Tuning a minibinder against an RND transporter

The target is an RND transporter from Alphaproteobacteria, possibly just one domain of it.

Target sequence: MKYLITLAFAMFTATAQAESHADAAAVEMSSGTITKVDSQWNRLTIDHGPLVNLDMEAMTMVFEVADPAMIEGLAEGQEIEFLADRVKGKLTVTEIAAE

Starting binder: ETLEEILKKIKKLFEEFKEEPKGKKAEEAIKTFKELNQKAFKLDNEFLIQLDEKKLSKEERKKFDKEFEKKAEKRTKRIKKYKKILKKLLEENQ

Modelled complex:
């Protein structure tokens, strides 16, 4: 009982603290595979691992891109590391590093 | 299960945990919050996929983007509120 509360608390608070400190320092990039590139609407569909800064589980999600130049040279099936955040409530890729 | 149904469930779990702070209630509250958060992401994703399928003109797209932005922002604020409440409850009962 006591152990289960402590474990649950540590996991939840660690996420919240990382969120706070990540805003003030460096945020660790997340991994994903591009499943669709939409240059018309400047969107990427990414099959990604967990996004800790957003409390998002691994899923396939549609993202906006902050800079249309980020889409240049990207292709379906490409593995990337990226950062995403909410910009006016929309999930937006703010940084990309292609592998 | 709809977002409103999950919200009703989480409100009840928060009240129960506050009155009787047991580890099982904490686990249920955390699990239900994760469900709420994930449901919100899925709803946003479904809207964007449906919007792409409509093959809208540039002007029609701007109108629906504005509607999406408004809904996503509202959902985000609600989820952040419940995360803050849950965090406080867990910290006060450690």
């Amino acid at each position: 009982m006591k152990y289960l509360i402590t474990l649950a608390f540590a996991m939840f608070t660690a996420t919240a603290q990382a969120e706070s400190h990540a805003d003030a320092a460096a945020v660790e990039m997340s991994s994903g595979t591009i499943t669709k590139v939409d240059s018309q609407w400047n969107r990427l569909t990414i099959d990604h691992g967990p996004l800790v800064n957003l409390d998002m589980e691994a899923m396939t999600m549609v993202f906006e891109v902050a800079d249309p130049a980020m889409i240049e040279g990207l292709a379906e099936g490409q593995e990337i590391e990226f950062l995403a955040d909410r910009v006016k409530g929309k999930l937006t890729v703010t940084e990309i590093a292609a592998e | 299960e709809t977002l409103e149904e999950i919200l009703k469930k989480i409100k009840k779990l928060f009240e129960e945990f506050k009155e009787e702070p047991k580890g099982k209630k904490a686990e249920e509250a955390i699990k239900t919050f994760k469900e709420l958060n994930q449901k919100a992401f899925k709803l946003d994703n479904e809207f964007l996929i449906q919007l792409d399928e409509k093959k809208l003109s540039k002007e029609e797209r701007k109108k629906f983007d504005k509607e999406f932005e408004k809904k996503a922002e509202k959902r985000t604020k609600r989820i952040k509120k419940y995360k803050k409440i849950l965090k406080k409850l867990l910290e006060e009962n450690q």

Every structure and outcome here is a computed prediction about the interface, not a measurement.

What happens when the binder's Asp44 changes to Glu and Leu48 to Val? Predicted binding is about the same. On the binder's second helix, Glu44 gains a salt bridge to the target's Arg86, while Val48 keeps leucine's contact with target Val62 and adds Arg43. The extra contacts bring no clear benefit, so the starting binder remains the working design.

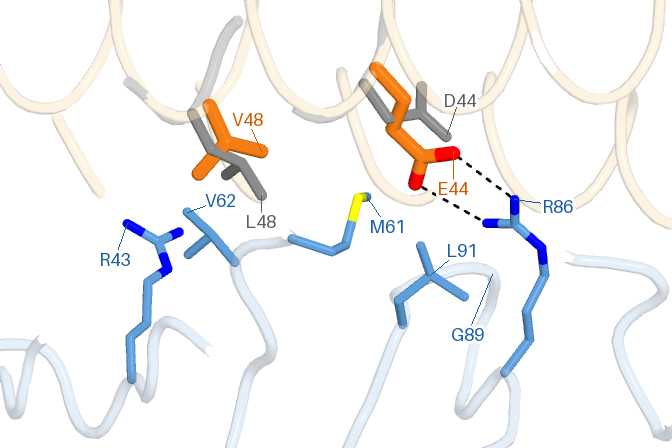
Asp44 to Glu and Leu48 to Val, with old side chains gray, new ones orange and target residues, including Arg43, Val62 and Arg86, blue. The close-ups each come from a single predicted structure, whose polar contacts are dashed; the discussion ignores those that don't recur across predictions.

What about Leu48 to Tyr with Asp65 to Glu? This pair is predicted to bind more tightly and becomes the working design. Tyr48 lies against the target's Arg43 and Val62 and hydrogen-bonds to Glu64, while position 65, on the third helix, gives up its salt bridge to target Arg43. Tyrosine's ring and hydroxyl plausibly suit this partly greasy, partly charged patch, though the trial does not separate the mutations.

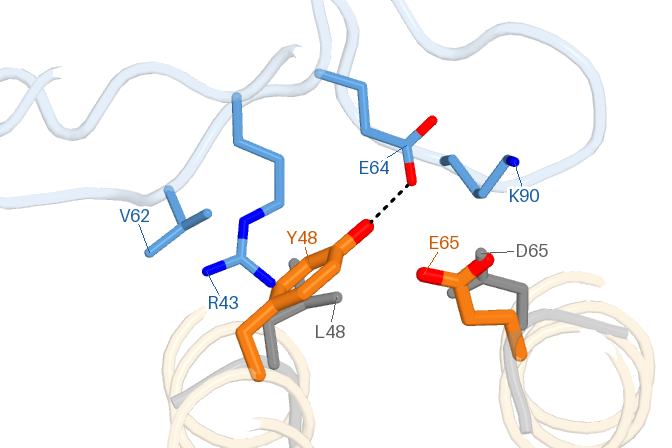
Leu48 to Tyr and Asp65 to Glu, with target Arg43, Val62 and Glu64.

How do Lys34 to Met and Lys83 to Phe fare? Predicted binding is far weaker. Both new side chains settle against the target's Phe12, but position 83, on the third helix, loses its salt bridge to target Asp55, and the binder shifts. Added hydrophobic contact seems a poor substitute for that charge pair.

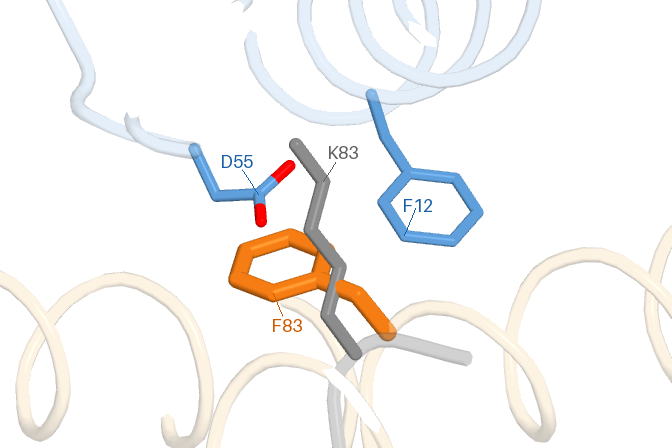
Lys83 to Phe near target Phe12 and Asp55, with the old binder overlaid on the new pose.

What follows from Asp52 to Gln and Glu91 to Leu? The result is a large predicted loss. Gln52 touches the target's Trp41 and hydrogen-bonds to Arg43 and Glu64, but cannot keep aspartate's salt bridge to Arg43. The binder moves, and its Asn45 loses a backbone hydrogen bond to target Thr60. Position 91 has no lasting contact before or after, so the missing charge at 52 is the likelier cause.

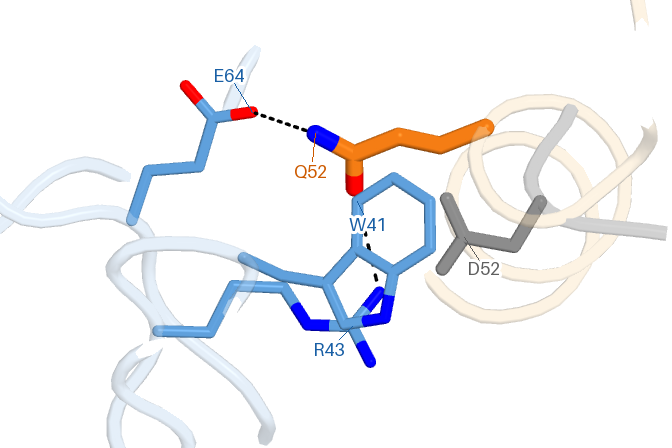
Asp52 to Gln near target Trp41, Arg43 and Glu64, with the old binder overlaid on the new pose.

What do Phe41 to Tyr and Glu69 to Lys do? The binder is predicted to bind far more weakly. Its placement changes, and Tyr41 keeps the target's Leu54, Met56 and Leu91 but loses Met59. Reversing the charge at 69 removes a salt bridge to target Lys90. Repulsion between the lysines could explain the loss, although the new hydroxyl may contribute.

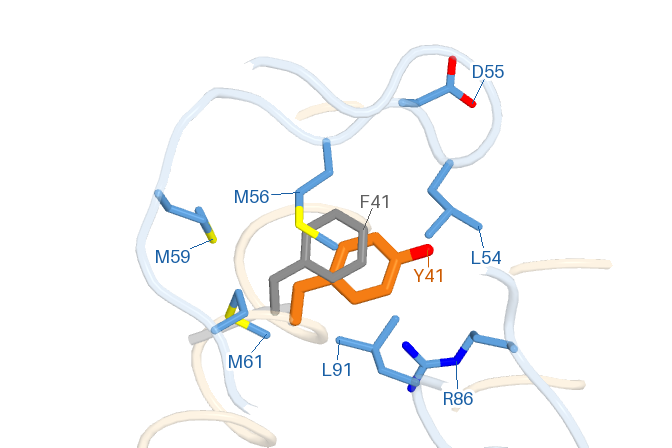
Phe41 to Tyr among target Leu54, Met56, Met59 and Leu91.

How does the design respond to Lys31 to Arg and Lys83 to Arg? Predicted binding is stronger, and both mutations are kept. Arg83 preserves the salt bridge to the target's Asp55 and also rests against Phe12 and Ala16, while the binder's Phe33 gains contact with that same Phe12. Neither residue at 31 engages the target steadily, so the gain probably comes from arginine combining charge with broader packing at 83.

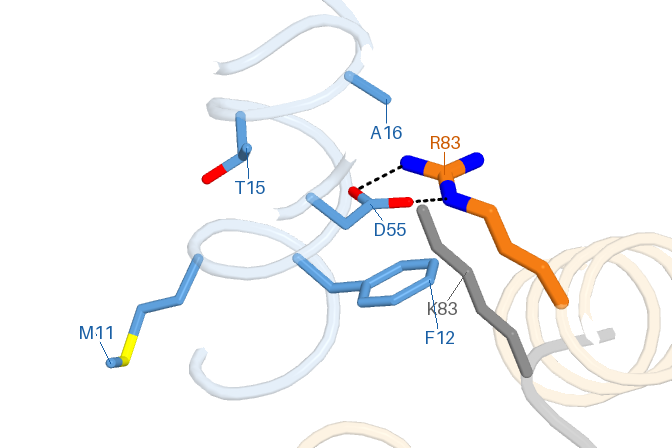
Lys83 to Arg, with target Phe12, Ala16 and Asp55.

What if Lys34 changes to Leu and Arg83 to Lys? Predicted binding hardly moves, and neither is adopted. Leu34, on the second helix, only grazes the target, as lysine did. Lys83 loses target Ala16 but holds Phe12 and the Asp55 salt bridge, and a new hydrogen bond to Thr15 may compensate.

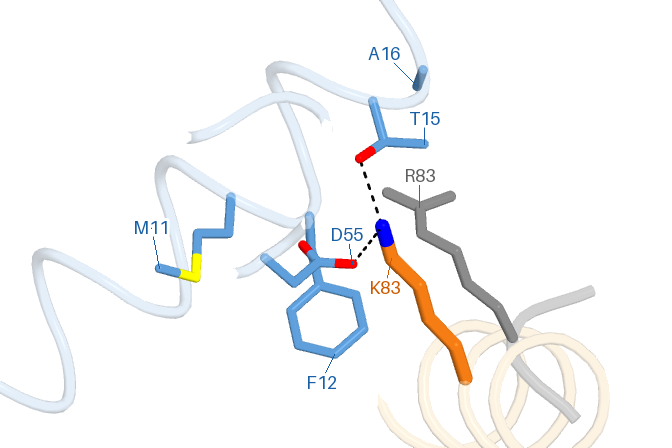
Arg83 to Lys, with target Phe12, Thr15, Ala16 and Asp55.

Where do Asn45 to Phe and Leu56 to Pro lead? Predicted binding stays level, so the working design stands. Asn45 hydrogen-bonds to the backbone of the target strand at Thr60 and Val62, whereas Phe45 lies across Thr60, Met61 and Val62. Packing appears to replace the polar bonds adequately here. Binder position 56 sits in a loop, without regular target contact in either form.

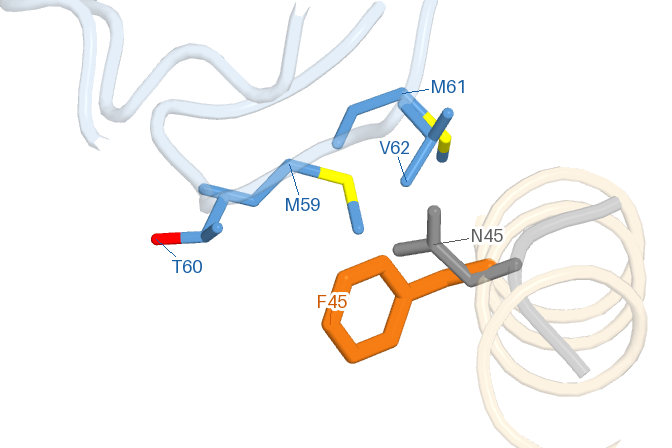
Asn45 to Phe beside target Thr60, Met61 and Val62.

What is the effect of Leu90 to Glu and Glu91 to Ser? Predicted binding weakens. Near the end of the third helix, Leu90 had covered the target's Phe9 and Phe12, and Glu91 had touched Phe9. Neither replacement holds these contacts, and the binder repositions. A charged glutamate at 90 is probably a poor match for that aromatic surface.

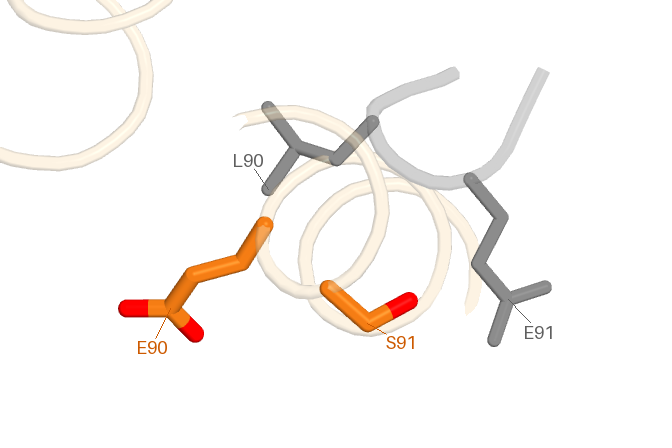
Leu90 to Glu and Glu91 to Ser, with the old binder overlaid on the new pose and no target residue near enough to draw.

How about Ile30 to Leu with Asn93 to Asp? The predicted loss is large. Leu30 lacks isoleucine's contact with target Ala8, and Asp93 loses a faint touch on target Ile5. The binder's Leu86 also comes away from target Phe12. Side-chain branching may matter against this helix, but such modest changes do not fully explain the size of the drop.

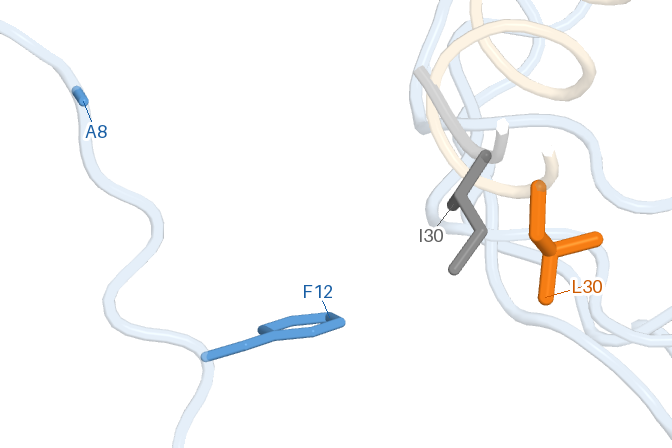
Ile30 to Leu, with target Ala8 and Phe12.

What comes of Asn45 to Asp and Arg83 to Met? Predicted binding is far weaker. The binder cannot be placed reliably, so its new contacts are unknown. On chemistry alone, aspartate lacks the hydrogen-bond donor that Asn45 offers the target backbone, and methionine cannot form a salt bridge with target Asp55. Either could be responsible.

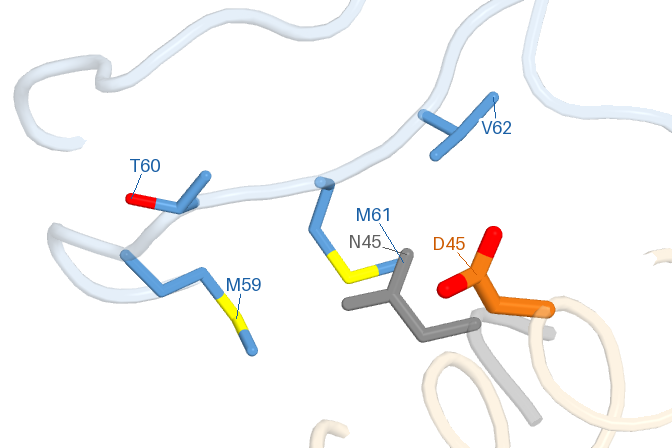
Asn45 to Asp, with target Thr60, Met61 and Val62.

How do Gly23 to Glu and Glu73 to Leu compare with the working design? They are predicted to bind more weakly. Glu23 presses on the target's Ile5, which glycine only brushed, and Leu73 keeps target Lys88 while adding Gly89. These contacts do not account for the loss, though removing an acid beside a target lysine may play a part.

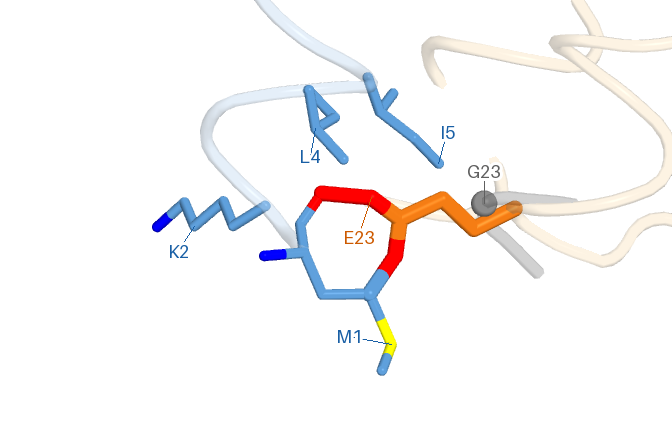
Gly23 to Glu, with target Met1, Leu4 and Ile5.

What happens with Asn37 to Arg and Phe41 to Tyr? Predicted binding is essentially unchanged, and the pair is set aside. Arg37 swaps a hydrogen bond to the backbone of target Asp55 for a salt bridge to its side chain, while the binder's Arg83 loses its own bridge there. One arginine seems simply to replace the other. Tyr41 again loses target Met59 but now hydrogen-bonds to the Leu54 backbone, so tyrosine can be accommodated in this setting.

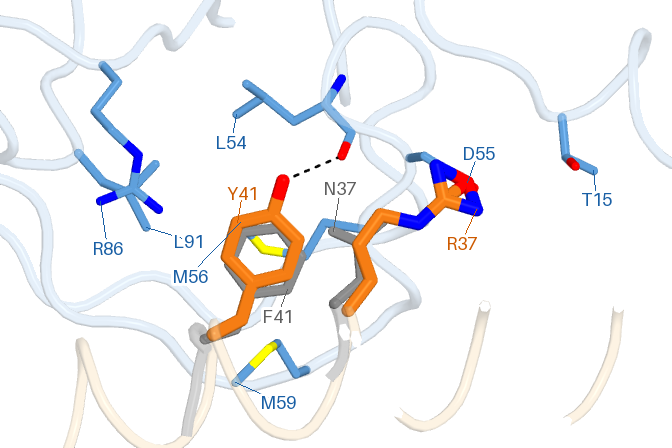
Asn37 to Arg and Phe41 to Tyr, with target Leu54, Asp55 and Met56.

And Asn45 to Leu with Arg83 to Lys? There is no clear predicted gain or loss, so neither is kept. Leu45 retains contact with target Met61 without asparagine's backbone hydrogen bonds. Lys83 packs less than arginine but maintains the salt bridge to target Asp55, which may be the more important job.

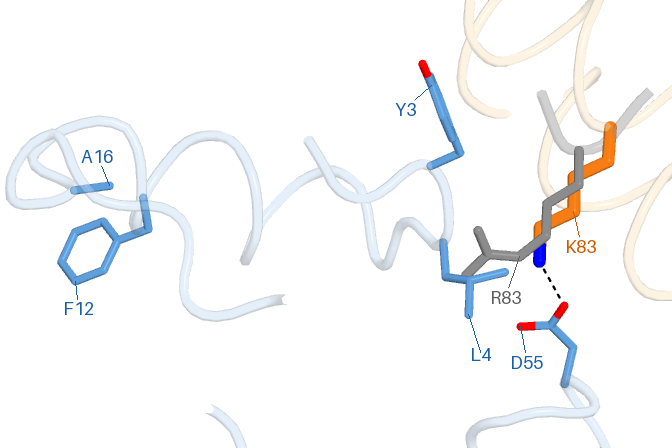
Arg83 to Lys, with target Phe12, Ala16 and Asp55.

What do Lys34 to Leu and Arg61 to His bring? They give a predicted gain and join the working design. Leu34 now sits against target Ala8. On the third helix, His61 keeps arginine's contact with target Trp41 and hydrogen-bonds to target Arg43, where two positive charges had been close together. Relieving that repulsion is a plausible explanation, especially as Leu34 appeared earlier in a neutral pair, but both may contribute.

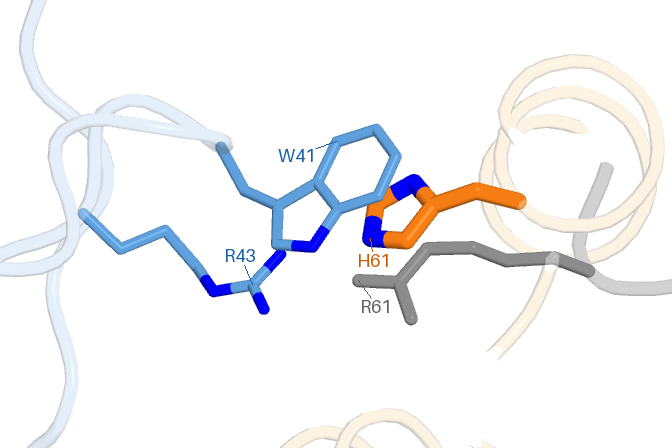
Arg61 to His, with target Trp41 and Arg43.

What if Asp44 to Glu is combined with Asn45 to Phe? Predicted binding is weaker. Glu44 keeps the salt bridge that Asp44 now makes to target Arg86 and adds contact with Leu91. Phe45 again trades backbone hydrogen bonds for packing, while the binder's Tyr48 loses its hold on target Glu64. Each mutation was tolerated in an earlier pair, so the cost may come from enlarging both neighbors at once or from the changed background.

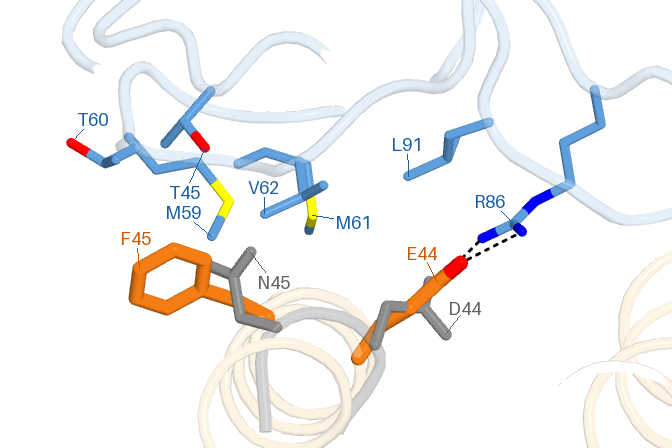
Asp44 to Glu and Asn45 to Phe, with target Met61, Val62, Arg86 and Leu91.

How do Lys42 to Arg and Arg83 to Lys turn out? Predicted binding is much the same, and the working design is retained. Position 42 makes no consistent contact either way. Lys83 exchanges a hydrogen bond to target Thr15 for contact with Met11, and once more preserves the Asp55 salt bridge.

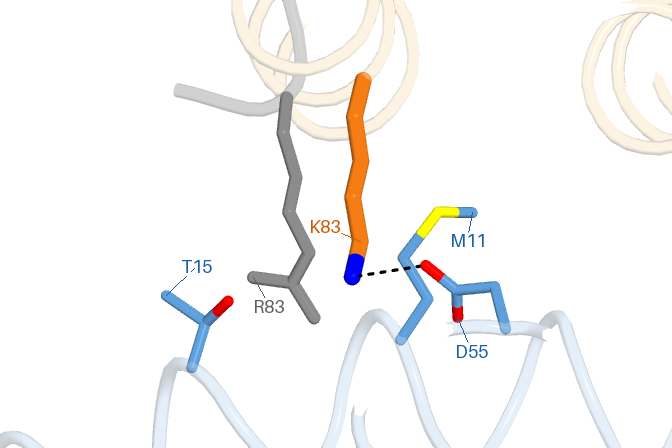
Arg83 to Lys, with target Met11, Thr15 and Asp55.

The best design overall carries Lys31 to Arg, Lys34 to Leu, Leu48 to Tyr, Arg61 to His, Asp65 to Glu and Lys83 to Arg. It is predicted to bind far more tightly than the starting binder, with a confidently modeled interface.

Final binder: ETLEEILKKIKKLFEEFKEEPKGKKAEEAIRTFLELNQKAFKLDNEFYIQLDEKKLSKEEHKKFEKEFEKKAEKRTKRIKKYRKILKKLLEENQ

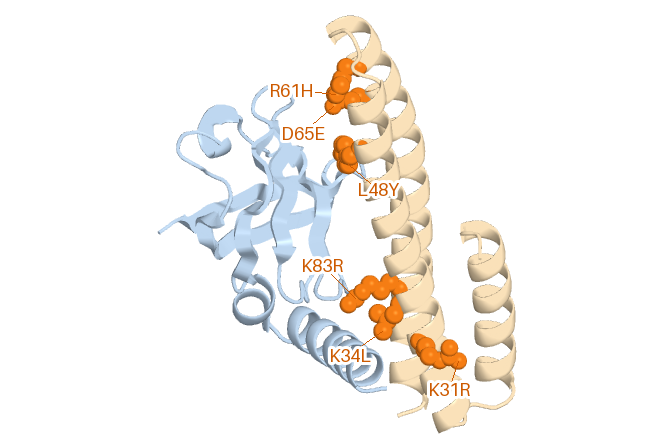
The final complex, with the target pale blue, the binder pale orange and side chains that differ from the start as orange spheres.

Against this target, the predictions favor a second helix with an aromatic ring at 41, set among the target's Leu54, Met56 and Leu91, and a tyrosine at 48 spanning target Arg43, Val62 and Glu64. The binder's Asn37 and Asn45 bond to the target backbone, although hydrophobic residues at 45 are sometimes tolerated. Nonpolar side chains at binder positions 30, 34 and 90 suit the target helix around Ala8 and Phe12, with isoleucine the safer choice at 30.

They also favor matched charges: Arg or Lys at binder position 83 for target Asp55, and acids at 44 for target Arg86, at 52 for target Arg43, and at 69 near target Lys90. The binder's Glu65 also pairs with Arg43 in the final model, and histidine at 61 appears to suit that target arginine better than another positive charge does.

The changes to avoid are hydrophobic residues at 83, a charge at 90, and removal of the acids at 52 or 69. Each accompanies weaker predicted binding, though always alongside a second mutation, so the individual effects remain inferences.